# Substitutions in a minibinder directed at Ivy

A loop histidine, flanked by a proline and a second histidine, marks the site addressed here on the putative inhibitor of vertebrate lysozyme (Ivy) from Candidatus Glomeribacter gigasporarum. All structures and changes in binding were computed, and none was measured.

Target sequence: MKKLGRFLLFPLFISITYAAFTAEAVTFADLASQLSYRTAWRNLFKGEKHVPAWVRLARGKSSPYSSVLIAGKNYVSGEMCKPHHCGSHRFYGIFSEDQKQAWGLLVTIKNTVDAIQNPSRYATYRWFGKPDDSIKAHLMGQLRADPNWK

Starting binder, 79 residues: MLTPEERAREYIRALLRAARRSGGSPAAYLFAFISAGPGVILEELAKSENPEVREEARRQLESDESDEEAIRFLLRFVP

Predicted structure:
């Protein structure tokens, strides 16, 4: 009746916590390339002219995606940027939970020295997928979360 | 009219000012370059009349490696 004191499953509990902390590294660009998301991604740019290849092919530098709640609905959201040009060529994207729809915002900033301190003065915004106001607010919020965004 | 190197140096000065406003540490300096992306500066240097500078800038623009190596190259132009 005294065998209960060795439930140091703490290592197992600690391992689970550690694994959860370290295992969530799938990027938004990786998602856009996966089979289940790829149709929504391609449809997002269907009929659009002059979409940069790094956007259309999801070949940007990218951060891990996030699950987000917007107006009571779950989405998967993230970002990517043009290689070597992450300050001036950025894409903010979002997928519906069922993976069938996507929306996006491409931000391009004119290459000028003043844009370093005043990026919003030189920004062009290109919306994809006809997002509603709540999705637009989310995508703009990701842009404005950049501490260098003025 | 500014040379490509002079334009690149002006861009770098603006990044250094932004880094000083963020605390001026070596990490803030590196973070400013990573956040802006070195490509804008590399594109200016790729127009240089100095063939060593021009070719290295083009090599960095075509690299699939991290921007850290490009930033080390750009640090040569800091006063």
């Amino acid at each position: 009746m005294k065998k209960l004191g060795r439930f140091l499953l703490f290592p197992l509990f600690i391992s689970i916590t550690y694994a959860a902390f370290t295992a969530e590294a799938v990027t938004f660009a990786d998602l856009a390339s996966q089979l289940s998301y790829r149709t929504a991604w391609r449809n997002l740019f269907k009929g659009e002219k002059h979409v940069p290849a790094w956007v259309r092919l999801a070949r940007g530098k990218s951060s891990p995606y996030s699950s987000v709640l917007i107006a009571g609905k779950n989405y998967v959201s993230g970002e990517m940027c043009k290689p070597h040009h992450c300050g001036s060529h950025r894409f903010y994207g979002i997928f519906s939970e069922d993976q069938k729809q996507a929306w996006g915002l491409l931000v391009t900033i004119k290459n000028t020295v003043d844009a370093i301190q005043n990026p919003s003065r030189y920004a062009t915004y290109r919306w994809f997928g006809k997002p509603d106001d709540s999705i637009k607010a989310h995508l703009m919020g990701q842009l404005r979360a950049d501490p260098n965004w003025k | 009219m500014l040379t490509p190197e002079e334009r690149a140096r002006e861009y770098i000065r603006a990044l250094l000012r932004a880094a000083r406003r963020s605390g001026g540490s070596p990490a803030a300096y590196l973070f400013a370059f990573i956040s802006a992306g070195p490509g804008v500066i590399l594109e200016e240097l790729a127009k240089s009349e100095n063939p060593e500078v021009r070719e290295e800038a083009r090599r960095q623009l075509e690299s699939d490696e991290s921007d850290e190596e490009a930033i080390r190259f750009l640090l040569r132009f800091v006063p």

Each mutant of the binder was compared with the parent sequence, meaning the best design up to that point.

## 1. G37Y

G37, in helix 2, only grazed the target's H84, C86 and G87. G37Y was predicted to make the binder superior to the starting design and was kept. The tyrosine packed against target G87, S88 and I116 and hydrogen-bonded to the G87 backbone, probably filling space that glycine had left empty. The pose also shifted, bringing binder Y11 onto target N111 and T112, and binder A14 onto target Q117.

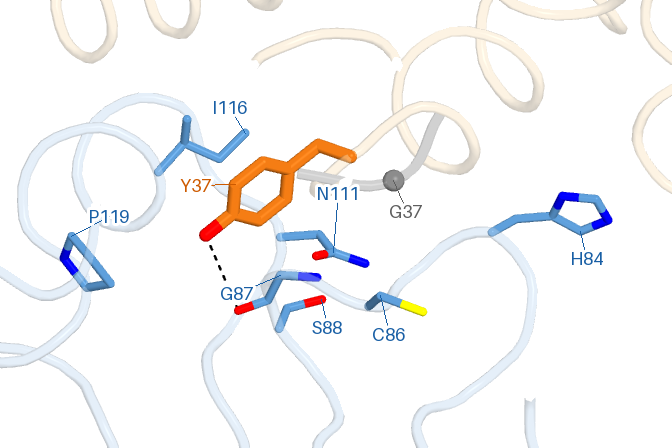
G37Y near target H84, G87, S88 and I116, with the old side chain gray, the new one orange and target residues blue. Only one of the repeated predictions is pictured each time, with dashes for its possible hydrogen bonds; some don't hold up in repeat predictions, and the text doesn't count them.

## 2. L15I

L15, in helix 1, rested on the target's I116. The model estimated that L15I boosted binding, and it was retained. Isoleucine touched the same residue, perhaps with a better-matched shape. Binder A14 gained a backbone hydrogen bond to target Q117 and binder S22 reached target P147, while Y37 lost its hydrogen bond.

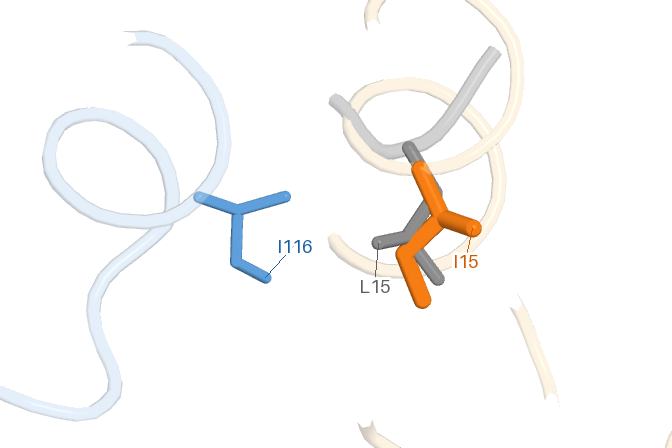
L15I beside target I116.

## 3. S22A/P38S/S63D

S22 in helix 1 lay against target P147, P38 in helix 2 against target H84, and S63 in a loop made a backbone hydrogen bond to H84. With S22A/P38S/S63D in place, predicted binding was stronger, and all three were carried forward. A22 and D63 preserved the earlier contacts, S38 hydrogen-bonded to H84, and binder D64 met target P83, although binder L61 lost its backbone bond to H84. A polar partner may suit the histidine, but no mutation was tested alone.

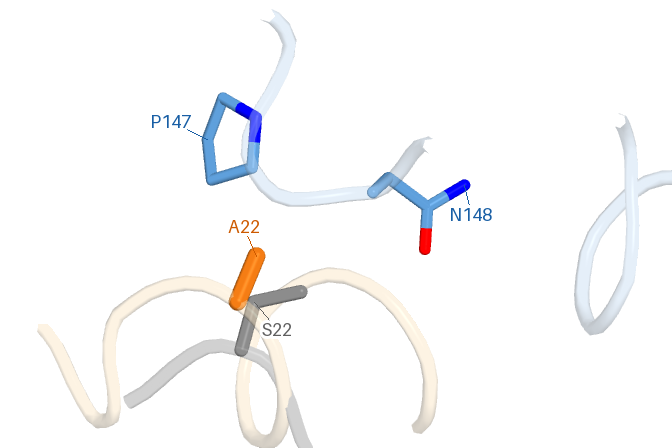
S22A near target P147 and N148.

## 4. A14M

A14, in helix 1, touched target V113 and I116 and made a backbone hydrogen bond to Q117. Predicted affinity fell sharply with A14M, which was discarded. Methionine contacted V113 and Q117 without that bond, and binder Y11, I15 and R21 lost contacts with target T112, I116 and N148, respectively. The larger side chain probably held helix 1 away from the surface.

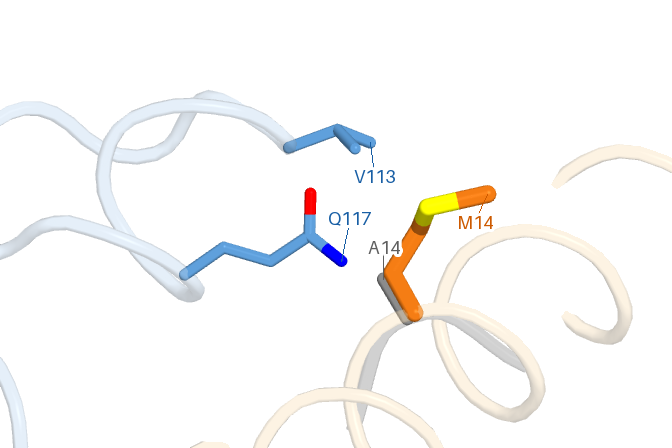
A14M near target V113 and Q117, with the old binder superposed on the new pose.

## 5. A36K

A36, in helix 2, formed backbone-to-backbone hydrogen bonds with target C86 and G87. The A36K mutant was expected to bind as before and was not adopted. Lysine kept those bonds, packed on both residues and formed a salt bridge with target D146. The cost of desolvating and ordering a flexible, charged side chain may have offset these additions.

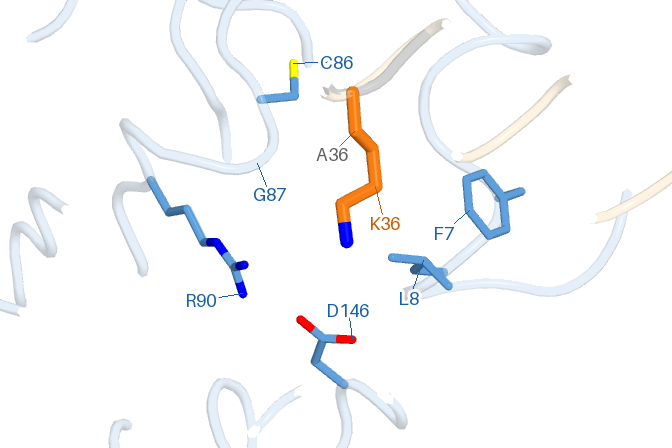
A36K with target C86, G87, R90 and D146.

## 6. D64E

D64, in a binder loop, sat against the target's P83. The predicted outcome of D64E was a gain of affinity, and it entered the parent sequence. Glutamate also packed on P83, and binder S35 gained a hydrogen bond to target K61. The longer side chain may have settled more easily against the proline ring.

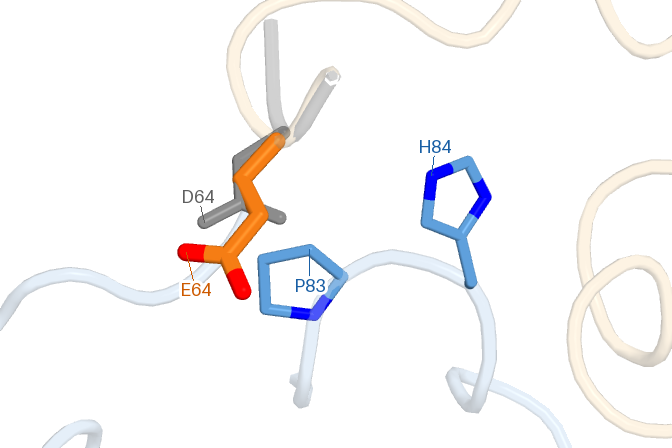
D64E beside target P83 and H84.

## 7. G39M

G39, in helix 2, shared a backbone-to-backbone hydrogen bond with target H84. G39M was predicted to leave the binder far inferior to the parent sequence and was rejected. Methionine kept the bond and packed on target H84 and H85, and binder D67 bonded to H84. However, binder E43 lost its hydrogen bond to H85 and binder E64 left target P83, suggesting that the added bulk disturbed a close fit around the loop.

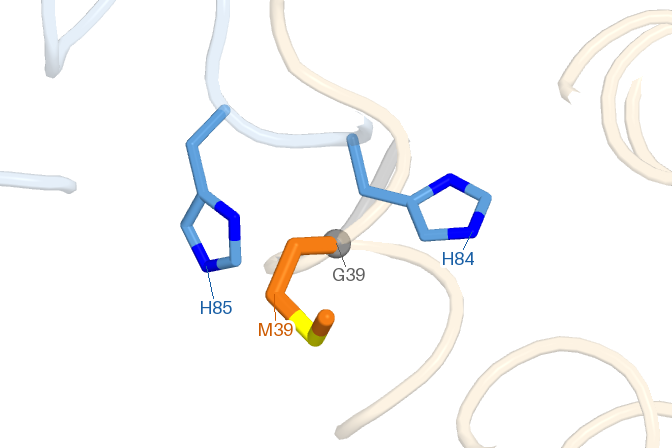
G39M near target H84 and H85, with the old binder overlaid on the new pose.

## 8. A18D/A22N/Y29R

In helix 1, A18 brushed target I116, Q117 and N148, and A22 packed on P147, which Y29 of helix 2 touched lightly. The model estimated that A18D/A22N/Y29R greatly diminished binding, so the set was dropped. D18 contacted Q117, N22 hydrogen-bonded to N148, and R29 found no stable partner. Binder A14 and I15 lost I116, and binder R21 lost its bond to the Q117 backbone. The polar replacements may have unseated helix 1, though their effects could not be separated.

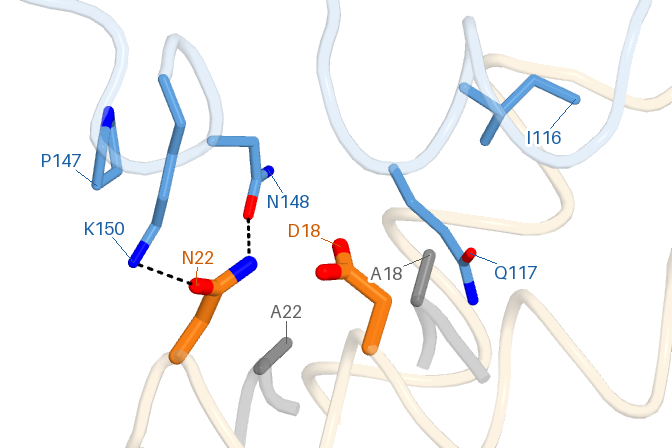
A18D/A22N near target I116, Q117, P147 and N148.

## 9. S35A

S35, in helix 2, hydrogen-bonded to the target's K61. With S35A in place, predicted binding was about the same, and the parent sequence stood. Alanine gave up the bond and only skimmed target H84. That bond was probably worth little, as is common where water competes for polar groups.

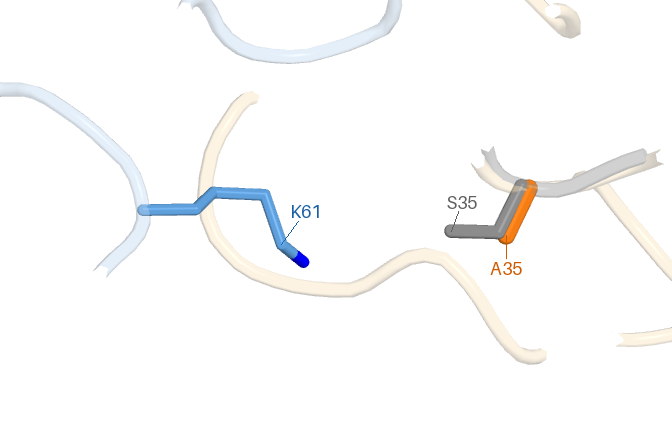
S35A beside target K61.

## 10. R17Y

R17, in helix 1, made glancing contact with target V113 and Q117. Predicted affinity stayed level with R17Y, which was set aside. Tyrosine packed on Q117, while binder A14 exchanged target I116 for V113 and Q117. The contacts seem to have been redistributed without net benefit.

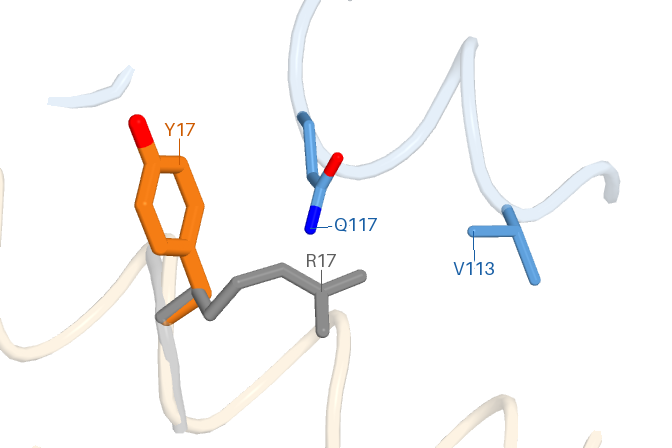
R17Y near target V113 and Q117.

## 11. S66N

S66, in a binder loop, had no persistent contact with the target. The S66N mutant was expected to bind as readily as before and was not kept. Asparagine likewise found no partner, consistent with a position outside the interface.

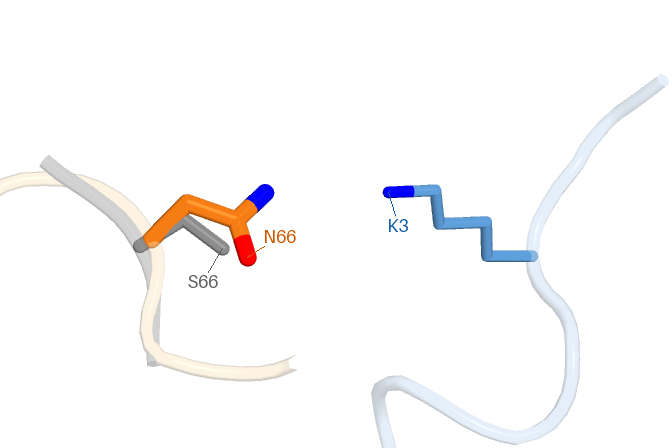
S66N and target K3, with the old binder aligned to the new pose.

## 12. E69A

E69, in helix 4, did not steadily engage the target. No change in affinity was predicted for E69A, and it was not adopted. Alanine also lay clear of the target, so the charge was apparently dispensable.

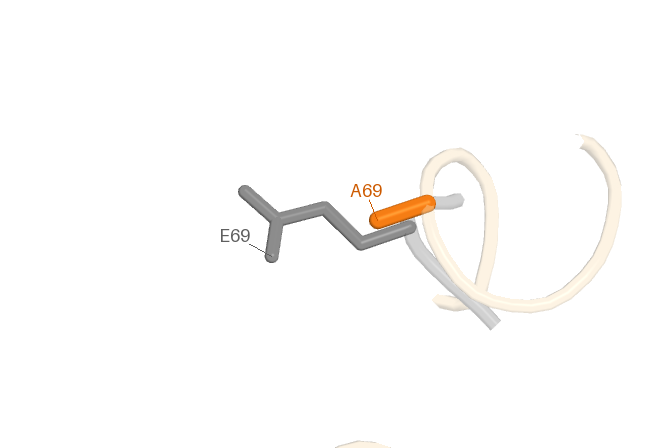
E69A, with no target residue near enough to draw.

## 13. A18E/Y29F/S38Q

A18 lay lightly against target I116, Q117 and N148, Y29 grazed target P147, and S38 hydrogen-bonded to target H84. A18E/Y29F/S38Q was predicted to make a far poorer binder and was discarded. E18 packed on I116 and Q117 and formed a salt bridge with target K150, F29 had no lasting contact, and Q38 kept the H84 bond and added packing. Binder A14 lost I116, and both A14 and R21 lost hydrogen bonds to Q117. As in mutant 8, an acid at position 18 may have crowded helix 1, although it was never tested alone.

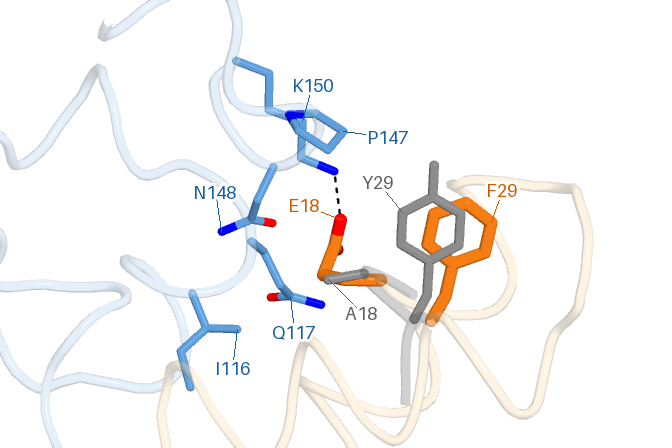
A18E/Y29F near target I116, Q117, P147 and K150.

## 14. S25D/S35A/E68D

Loop residue S25 and helix 4 residue E68 had no stable target contacts, while S35 bonded to target K61. The model estimated that S25D/S35A/E68D improved binding, and all three were retained. Neither aspartate engaged the target, and A35 again only skimmed target H84. S35A alone had been neutral, which points to the other mutations or the combination, but the contacts did not explain the gain.

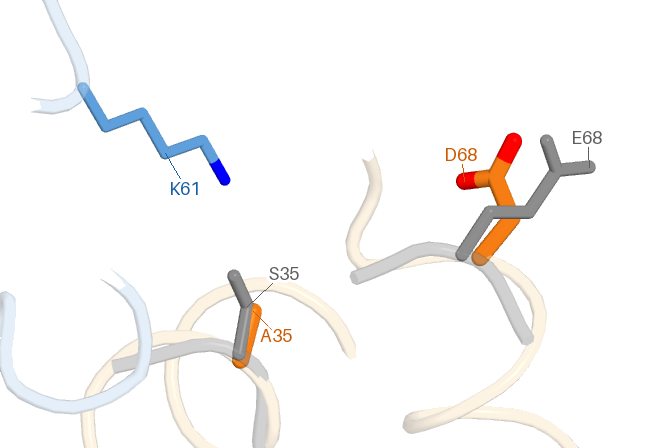
S35A/E68D with target K61.

## 15. Y11H/A22G/D63N

Y11, in helix 1, hydrogen-bonded to the backbone of target N111 and packed on T112 and V113. A22 touched target P147, and D63 made a backbone bond to target H84. With Y11H/A22G/D63N in place, predicted binding was weaker, and the set was rejected. H11 packed on V113 and target I116 without the N111 bond, G22 lost P147, and N63 kept its bond. Binder A14 lost its bond to target Q117, and binder Y29 left P147. Shortening side chains at both ends of helix 1 may have loosened it.

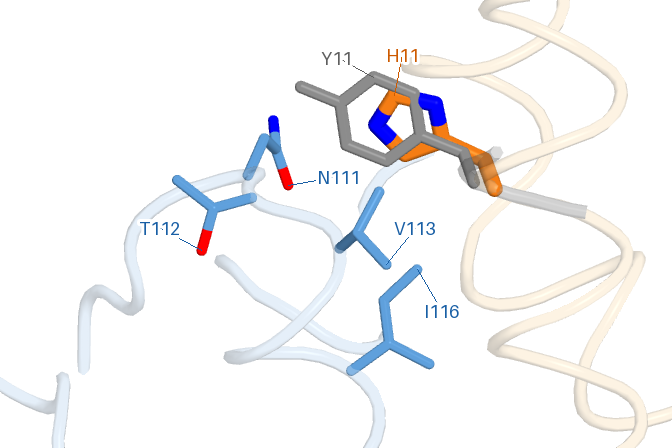
Y11H near target N111, T112, V113 and I116.

## 16. E64K

E64 packed against the target's P83. Predicted affinity was essentially unchanged by E64K, and glutamate remained. Lysine made the same contact, suggesting that side-chain length mattered more here than charge.

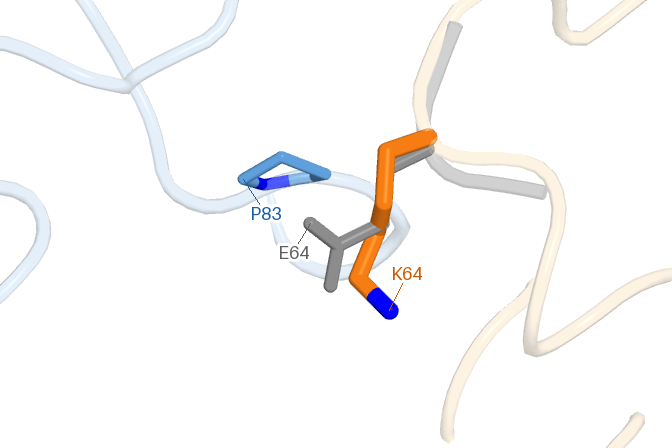
E64K beside target P83.

## Final design and interface preferences

Mutant 14 was the best design overall, carrying L15I/S22A/S25D/S35A/G37Y/P38S/S63D/D64E/E68D. It was predicted to bind far better than the starting design, through a confidently modelled interface.

Final sequence: MLTPEERAREYIRAILRAARRAGGDPAAYLFAFIAAYSGVILEELAKSENPEVREEARRQLEDEESDDEAIRFLLRFVP

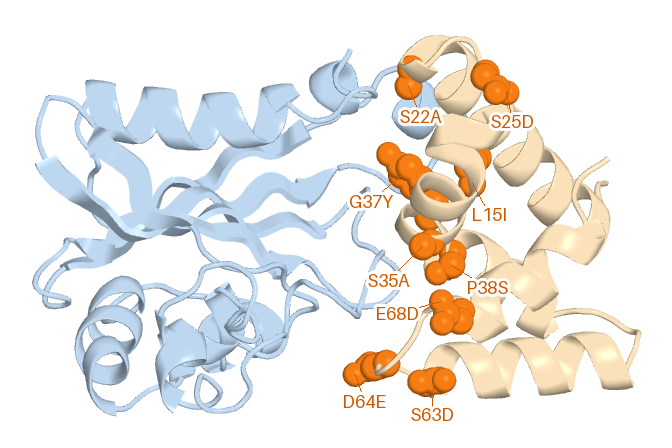
The final complex, with the target pale blue, the binder pale orange and side chains that differ from the start as orange spheres.

The predictions favored close backbone contact with the target loop from P83 to G87. Binder A36 and G39 supplied backbone hydrogen bonds, with glycine preferred to methionine at 39. Binder S38, Q60 and D63 bonded to target H84, and binder E43 to target H85. Tyrosine at binder position 37 spanned target G87 and I116, and a long side chain of either charge at 64 suited target P83.

Along helix 1, the predictions favored alanine at 14 and isoleucine at 15 against target I116. Binder R21 bonded to target Q117 and N148. Evidence from combined mutations also supported keeping Y11 against target N111 to V113, and alanines at 18 and 22.

The changes to avoid, by these predictions, were bulk at 14 or 39 and probably an acid at 18. New salt bridges did not ensure a predicted gain, and the added contacts of the poorest mutants came with the loss of established ones nearby.